Client: How does a nanobody grip a site where exposed hydrophobic side chains sit among acidic residues and lysines? The target is an Immunity 22 family protein from Bacillota.

Target sequence: MEKEGVVSLWLGNMESEDFLEDYFSIKYTDDGDSIPSPFIKDFHICMYDIDEDFIEKEFYLKRSDNLEALLTGCSYEEVVIPQMKRFASNTLEMKYNTIIMIYNYEYSGEITNKNENLYEMKYIGAVSYK

Starting nanobody: QVQLQESGGGLVQAGGSLRLSCAASGSIELIFLTGWYRQAPGKEREFVAAILWSGRIYYADSVKGRFTISRDNAKNTVYLQMNSLKPEDTAVYYCAVASYTDPSNTYWGQGTQVTVSS

Modelled complex:
């Protein structure tokens, strides 16, 4: 749901930065209808609840299990990083090369993990950033 | 729904070549990626190659430089050209697609046997 001052975090592994770009790409049918991105479909996100300008995503060449290292450079990092470390351990159970953050959005869906051959995604949680 | 039919498997000598085909029908405009996977007896299925709707291509390290994936959009067919085949490439090869409408729900073909003799 749209929620001012909240940020939702996913971690993942992608085969490449270009794969991540395709994972977030909107496609249009011959009739001109939009098909939401694979990310939106995977997590059953209502597109009216998000603003695409408030999506931040990063791809790293090396995987890391350090949450702070993965989140360094995100918007409001001085608040977001401490809040996320309190919510989740700074040492993660596995290594990731991808982060996705949606600002002003609280994810409430039941789907928390997607494990596929070319990618995987895990919903971590939501914290206040303001 | 997407339906897939693989063809082109067979018996070949080591060092030889085969070309696999995957013909797609149904809701093909919704395909996000088409991939080739293989499974040898007693082994887990492994990724071989994929081509995305955007045309981007990915290969498993074990086949890079030997295998080439391609797509003919007019025929809705994806190909896997397999060169310099080794006995280790012996497996049932599966075509699979992930769709935009359910990217995690993979549609599989029935598979085609590739046997590489020494």
């Amino acid at each position: 749901m749209e929620k001012e001052g909240v940020v939702s975090l996913w971690l993942g592994n992608m085969e490449s930065e270009d794969f991540l770009e395709d994972y977030f790409s909107i496609k249009y049918t011959d009739d001109g209808d939009s098909i939401p991105s694979p990310f939106i479909k995977d997590f059953h996100i209502c597109m009216y609840d998000i603003d695409e300008d408030f999506i931040e995503k990063e791809f790293y060449l090396k995987r890391s299990d350090n949450l702070e290292a993965l989140l360094t450079g995100c918007s409001y990092e001085e608040v977001v990083i401490p809040q996320m470390k309190r919510f989740a351990s700074n040492t993660l159970e596995m290594k990731y090369n991808t982060i996705i953050m949606i600002y002003n959005y609280e994810y409430s869906g039941e789907i928390t993990n997607k494990n596929e051959n070319l990618y995987e995604m895990k919903y971590i949680g939501a914290v206040s950033y303001k | 729904q997407v339906q897939l039919q693989e063809s082109g498997g067979g018996l070949v000598q080591a060092g030889g070549s085969l070309r696999l085909s995957c013909a797609a029908s149904g809701s093909i405009e919704l395909i996000f990626l088409t991939g080739w996977y293989r499974q040898a007896p007693g082994k887990e299925r492994e990724f071989v190659a994929a081509i995305l709707w955007s045309g981007r291509i990915y290969y498993a390290d074990s086949v890079k430089g030997r295998f080439t994936i391609s797509r003919d959009n007019a025929k809705n067919t994806v190909y896997l050209q397999m060169n310099s085949l080794k006995p280790e490439d012996t497996a049932v090869y599966y075509c699979a697609v992930a769709s935009y409408t359910d990217p995690s729900n993979t549609y599989w073909g029935q598979g085609t046997q590739v046997t590489v003799s020494s």

Consultant: It has to cover the nonpolar patches without stranding the charged groups, which pay a price for losing water. All structures and outcomes here are computed, and none has been checked by experiment. Numbering runs sequentially along each chain, not by an antibody scheme, and every replacement is in the binder.

Client: What does F32W do in CDR1?

Consultant: Predicted binding is essentially unchanged. Binder F32 rests against target F19, D22 and P38, and tryptophan keeps F19 and P38 while trading D22 for Y23. There seems to be room for a larger ring, but no benefit, so phenylalanine stays.

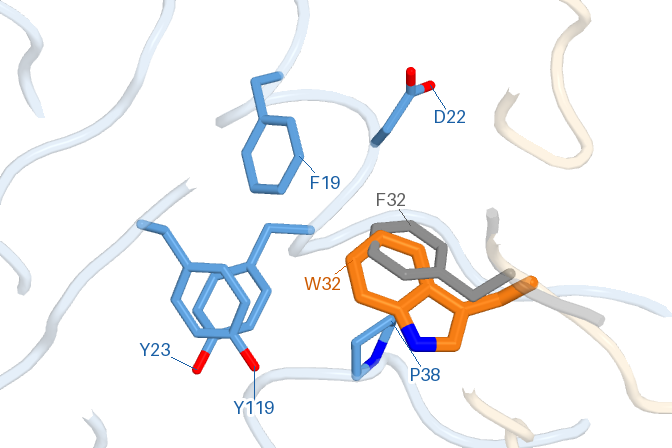
F32W, with the old side chain in gray, the new one in orange, and target F19, D22, Y23, P38 and Y119 in blue. Each close-up shows one of several predicted models, with close polar atoms joined by dashes; the text follows the consensus of the predictions, so the two can differ.

Client: And L30S, in the same loop?

Consultant: It is predicted to bind far worse. Leucine lies against target I35, whereas the serine variant cannot be placed reliably on the target. A small polar group is probably a poor cover for isoleucine.

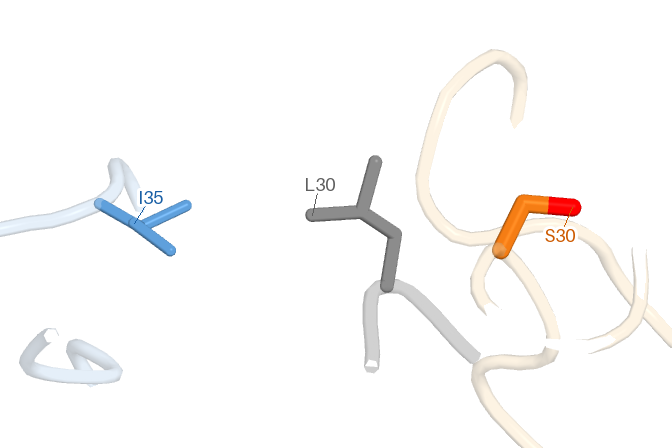
L30S beside target I35.

Client: How about E29D/R56N?

Consultant: Predicted binding is improved, making this the best design so far. In CDR1, a backbone hydrogen bond from E29 to target K27 gives way to no lasting contact. In CDR2, arginine's salt bridges to target D18, E21 and D22 are exchanged for an asparagine hydrogen bond to D22. These contacts don't explain the gain, and neither replacement can be credited alone.

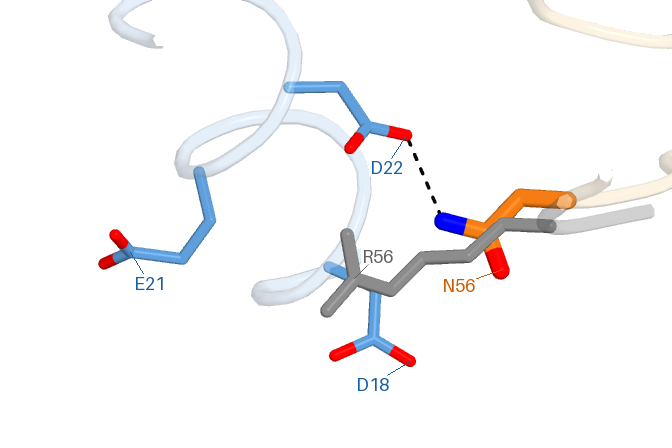
R56N with target D18, E21 and D22.

Client: With that pair in place, what about I28T?

Consultant: Predicted affinity is about the same. Neither side chain at this CDR1 position holds a contact with the target, although binder F32 loses one with target Y23. Isoleucine is retained.

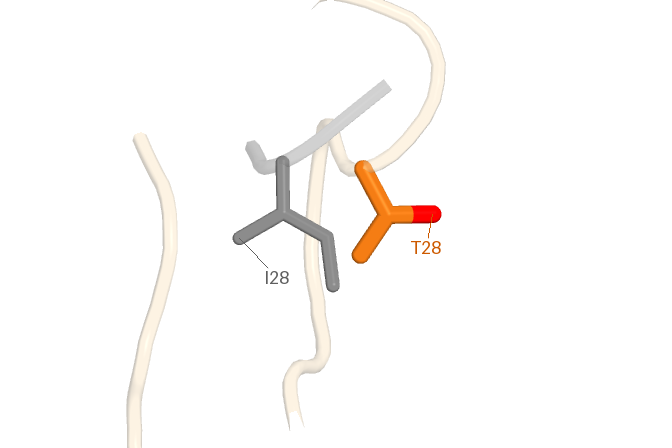
I28T, with no target residue near enough to draw.

Client: What happens with T106Y in CDR3?

Consultant: This variant is superior by the score and becomes the best design so far. Threonine has no persistent partner, while tyrosine just grazes target E116, against which binder S104 stops packing. So light a touch hardly accounts for the result.

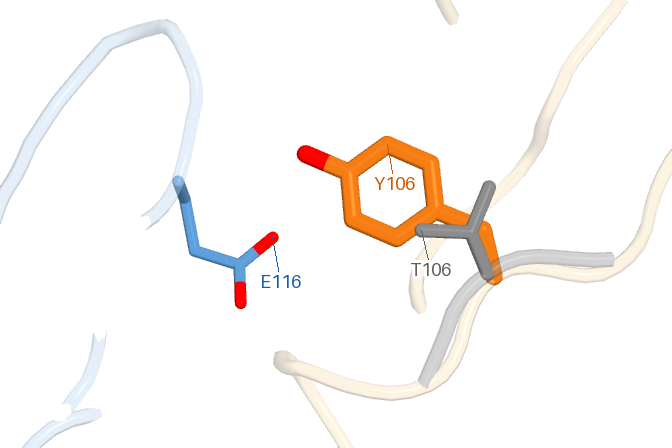
T106Y near target E116.

Client: Suppose we add L33I/Y58F?

Consultant: Predicted binding is reduced, so neither is kept. In CDR1, leucine only brushes target L118, while isoleucine packs against both F19 and L118. In CDR2, phenylalanine preserves tyrosine's contacts with target E15 and F19, but loses L118 and the hydrogen bonds to S16 and the F19 backbone. The missing hydroxyl is a plausible cause, though the pairing prevents a firm conclusion.

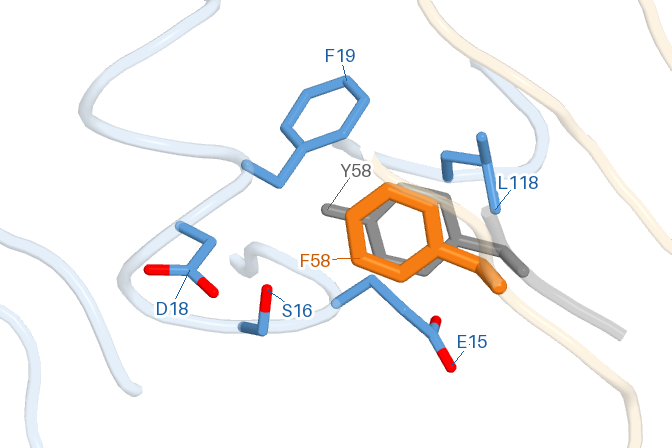
Y58F among target E15, S16, D18, F19 and L118.

Client: What of S99L in CDR3?

Consultant: It is predicted to be tolerated, without a gain. Leucine, like serine, finds no stable partner on the target, so its extra nonpolar surface apparently goes unused. Binder W53 also loses contact with target S25. Serine remains.

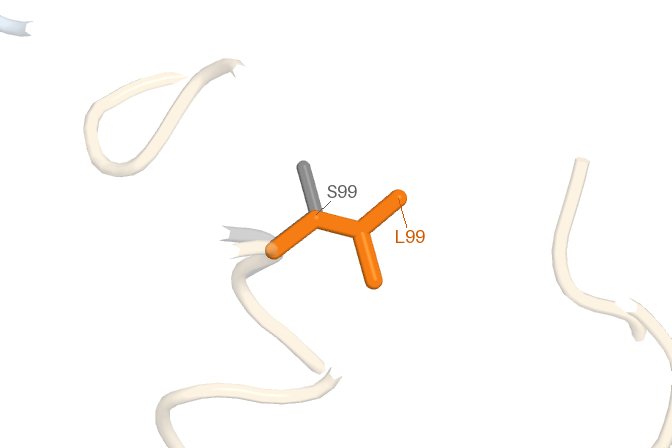
S99L, with no target residue close enough to show.

Client: How does L52P fare in CDR2?

Consultant: Predicted affinity is much lower. Leucine sits against target F19 and D22, which proline scarcely reaches. Binder Y37 gains a hydrogen bond to target N117, and binder N56 a contact with D18, but these apparently cannot compensate. Proline's short reach may be to blame, along with its constraint on the backbone.

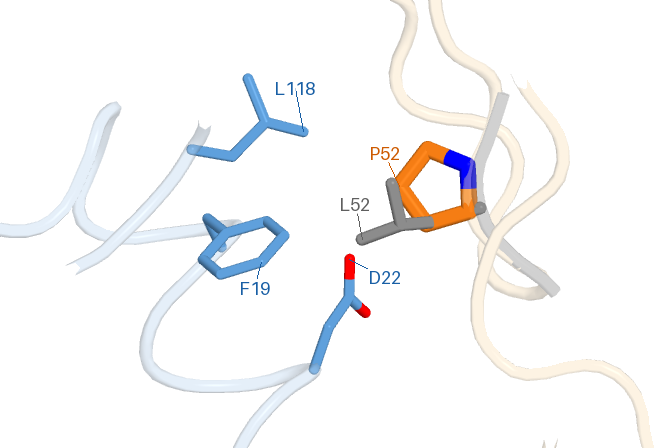
L52P with target F19, D22 and L118.

Client: Does F32W behave differently now that E29D/R56N/T106Y is present?

Consultant: Again, predicted binding is effectively unchanged. Tryptophan retains phenylalanine's contacts with target F19, Y23 and P38, and swaps D22 for Y119. Either aromatic ring seems to serve, and F32 stays.

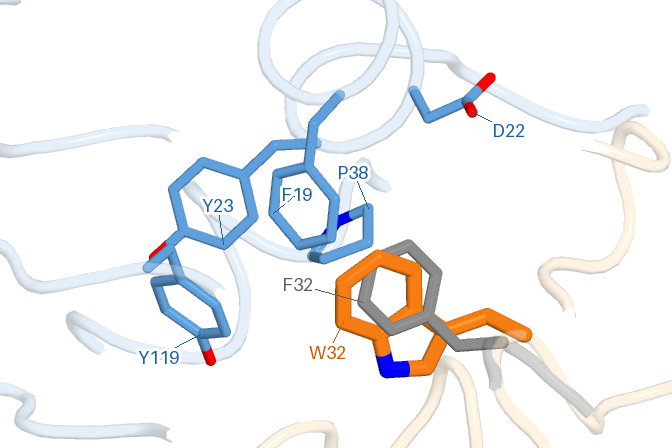
F32W surrounded by target F19, D22, Y23, P38 and Y119.

Client: What about Y100G/S104N in CDR3?

Consultant: The pair is predicted to be severely damaging. Binder Y100 lies across target K27, I35, S37 and P38 and hydrogen-bonds to the S25 backbone, while binder S104 hydrogen-bonds to target D42, K114 and Y119. The variant has no dependable bound arrangement. Glycine removes a broad packing surface and asparagine may not fit serine's polar network, so either could be responsible.

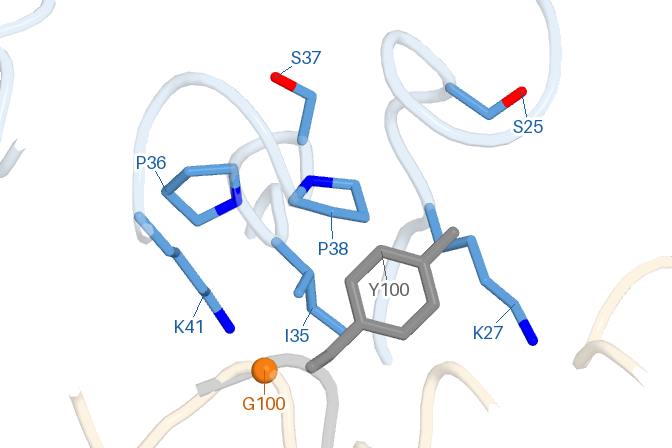
Y100G with target S25, K27, I35, P36, S37, P38 and K41.

Client: And L52R, given the acidic target residue D22 next to it?

Consultant: It is predicted to bind much worse. Leucine's packing against target F19 and D22 is replaced by no convincing docked structure. A nearby carboxylate probably cannot repay the cost of putting a long, charged side chain against F19.

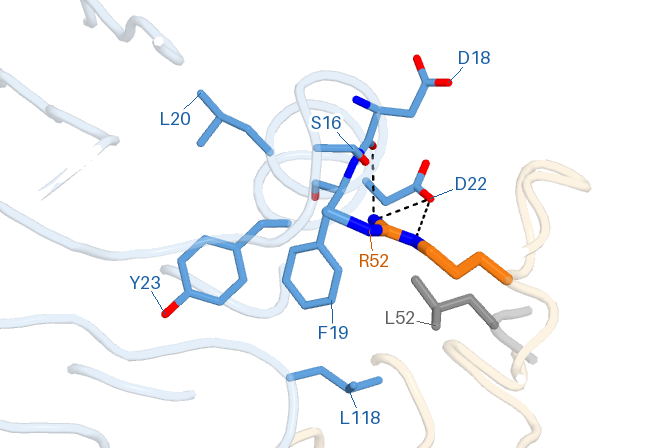
L52R with target S16, D18, F19, L20, D22, Y23 and L118.

Client: What about lysine there, L52K?

Consultant: That is also far inferior by the score, with no trustworthy placement on the target. Taken with proline and arginine, it suggests that covering target F19 takes both leucine's shape and its nonpolar character. L52 stays.

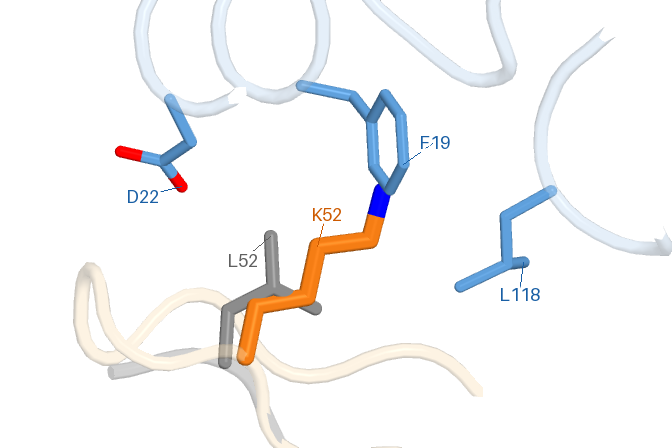
L52K laid onto the earlier design's pose, beside target F19, D22 and L118.

Client: How does N56R/Y58V do in CDR2?

Consultant: Predicted binding is sharply reduced. Binder N56 hydrogen-bonds to target D22, and binder Y58 combines ring packing with hydrogen bonds, but the variant's position on the target is uncertain. Since the starting design accommodates R56, suspicion falls on valine, which lacks both ring and hydroxyl, although it is not tested alone.

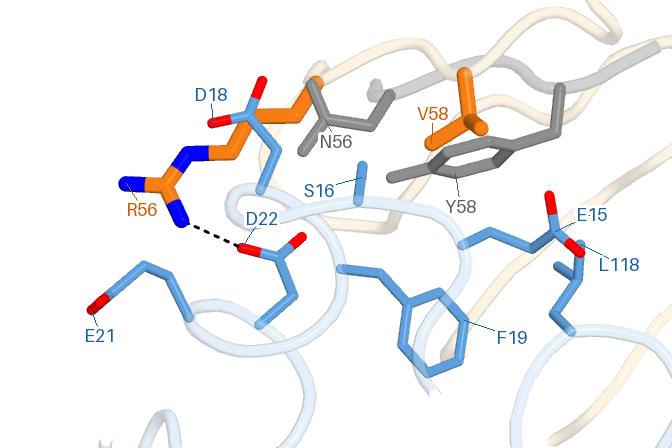
N56R/Y58V with target E15, S16, D18, F19, E21, D22 and L118.

Client: What does F32I do?

Consultant: Its predicted affinity is far lower. Phenylalanine spans target F19, D22, Y23 and P38, whereas isoleucine yields no credible complex. Since tryptophan is tolerated, the position seems to need a broad aromatic face, which a smaller, branched side chain cannot supply.

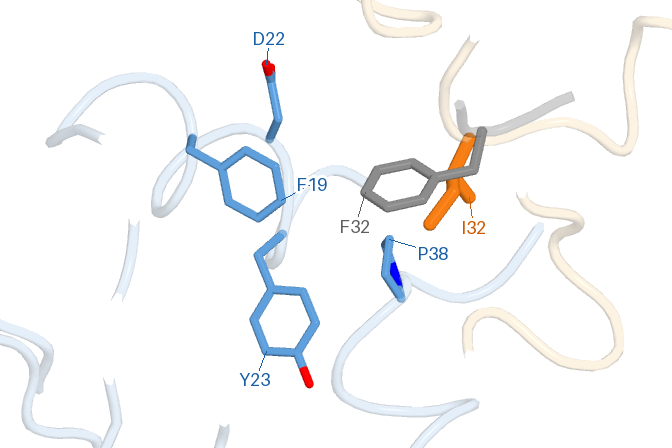
F32I facing target F19, D22, Y23 and P38.

Client: And W53D in CDR2?

Consultant: It is predicted to be advantageous and is kept. Tryptophan rests on target S25, a contact that several variants lose, while aspartate forms a salt bridge with target K27. Pairing charges likely suits this polar spot better than a bulky ring does.

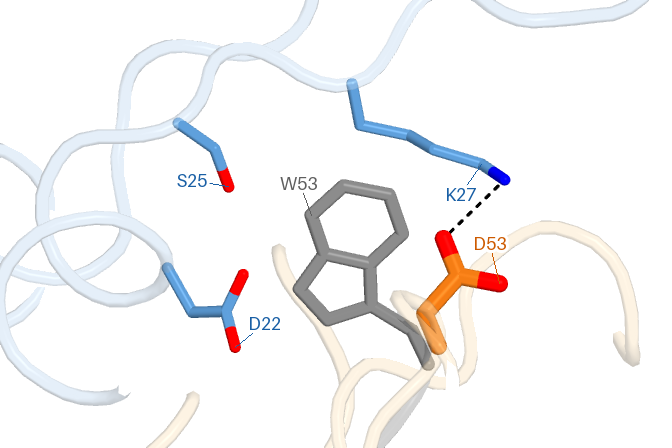
W53D with target D22, S25 and K27.

Client: Which design comes out best overall?

Consultant: The one carrying E29D/W53D/R56N/T106Y, which is predicted to bind far better than the start, with a confidently modelled interface.

Final nanobody: QVQLQESGGGLVQAGGSLRLSCAASGSIDLIFLTGWYRQAPGKEREFVAAILDSGNIYYADSVKGRFTISRDNAKNTVYLQMNSLKPEDTAVYYCAVASYTDPSNYYWGQGTQVTVSS

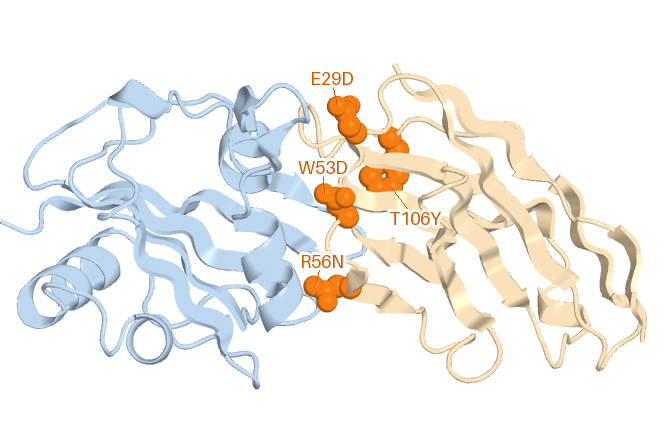
The final complex, with the target in pale blue, the binder in pale orange, and side chains that differ from the start as orange spheres.

Client: So what does this target want from a binder?

Consultant: The predictions favor close nonpolar cover for target F19, P38 and I35, supplied by an aromatic ring at binder position 32 and leucines at 30 and 52. They also favor keeping binder Y58, Y100 and S104, with their packing and hydrogen bonds, though that evidence comes from paired replacements.

Around this core, the preferred design has aspartate at 53 to meet target K27, serine at 54 and asparagine at 56 to hydrogen-bond with target D22, and tyrosine at 106 for reasons that remain unclear. Binder D29 sits near the like charge of target D30, so it is not necessarily ideal. The replacements at 28 and 99 make little predicted difference. Avoid serine at 30, isoleucine at 32, and proline or a positive charge at 52, however inviting the neighboring acid looks.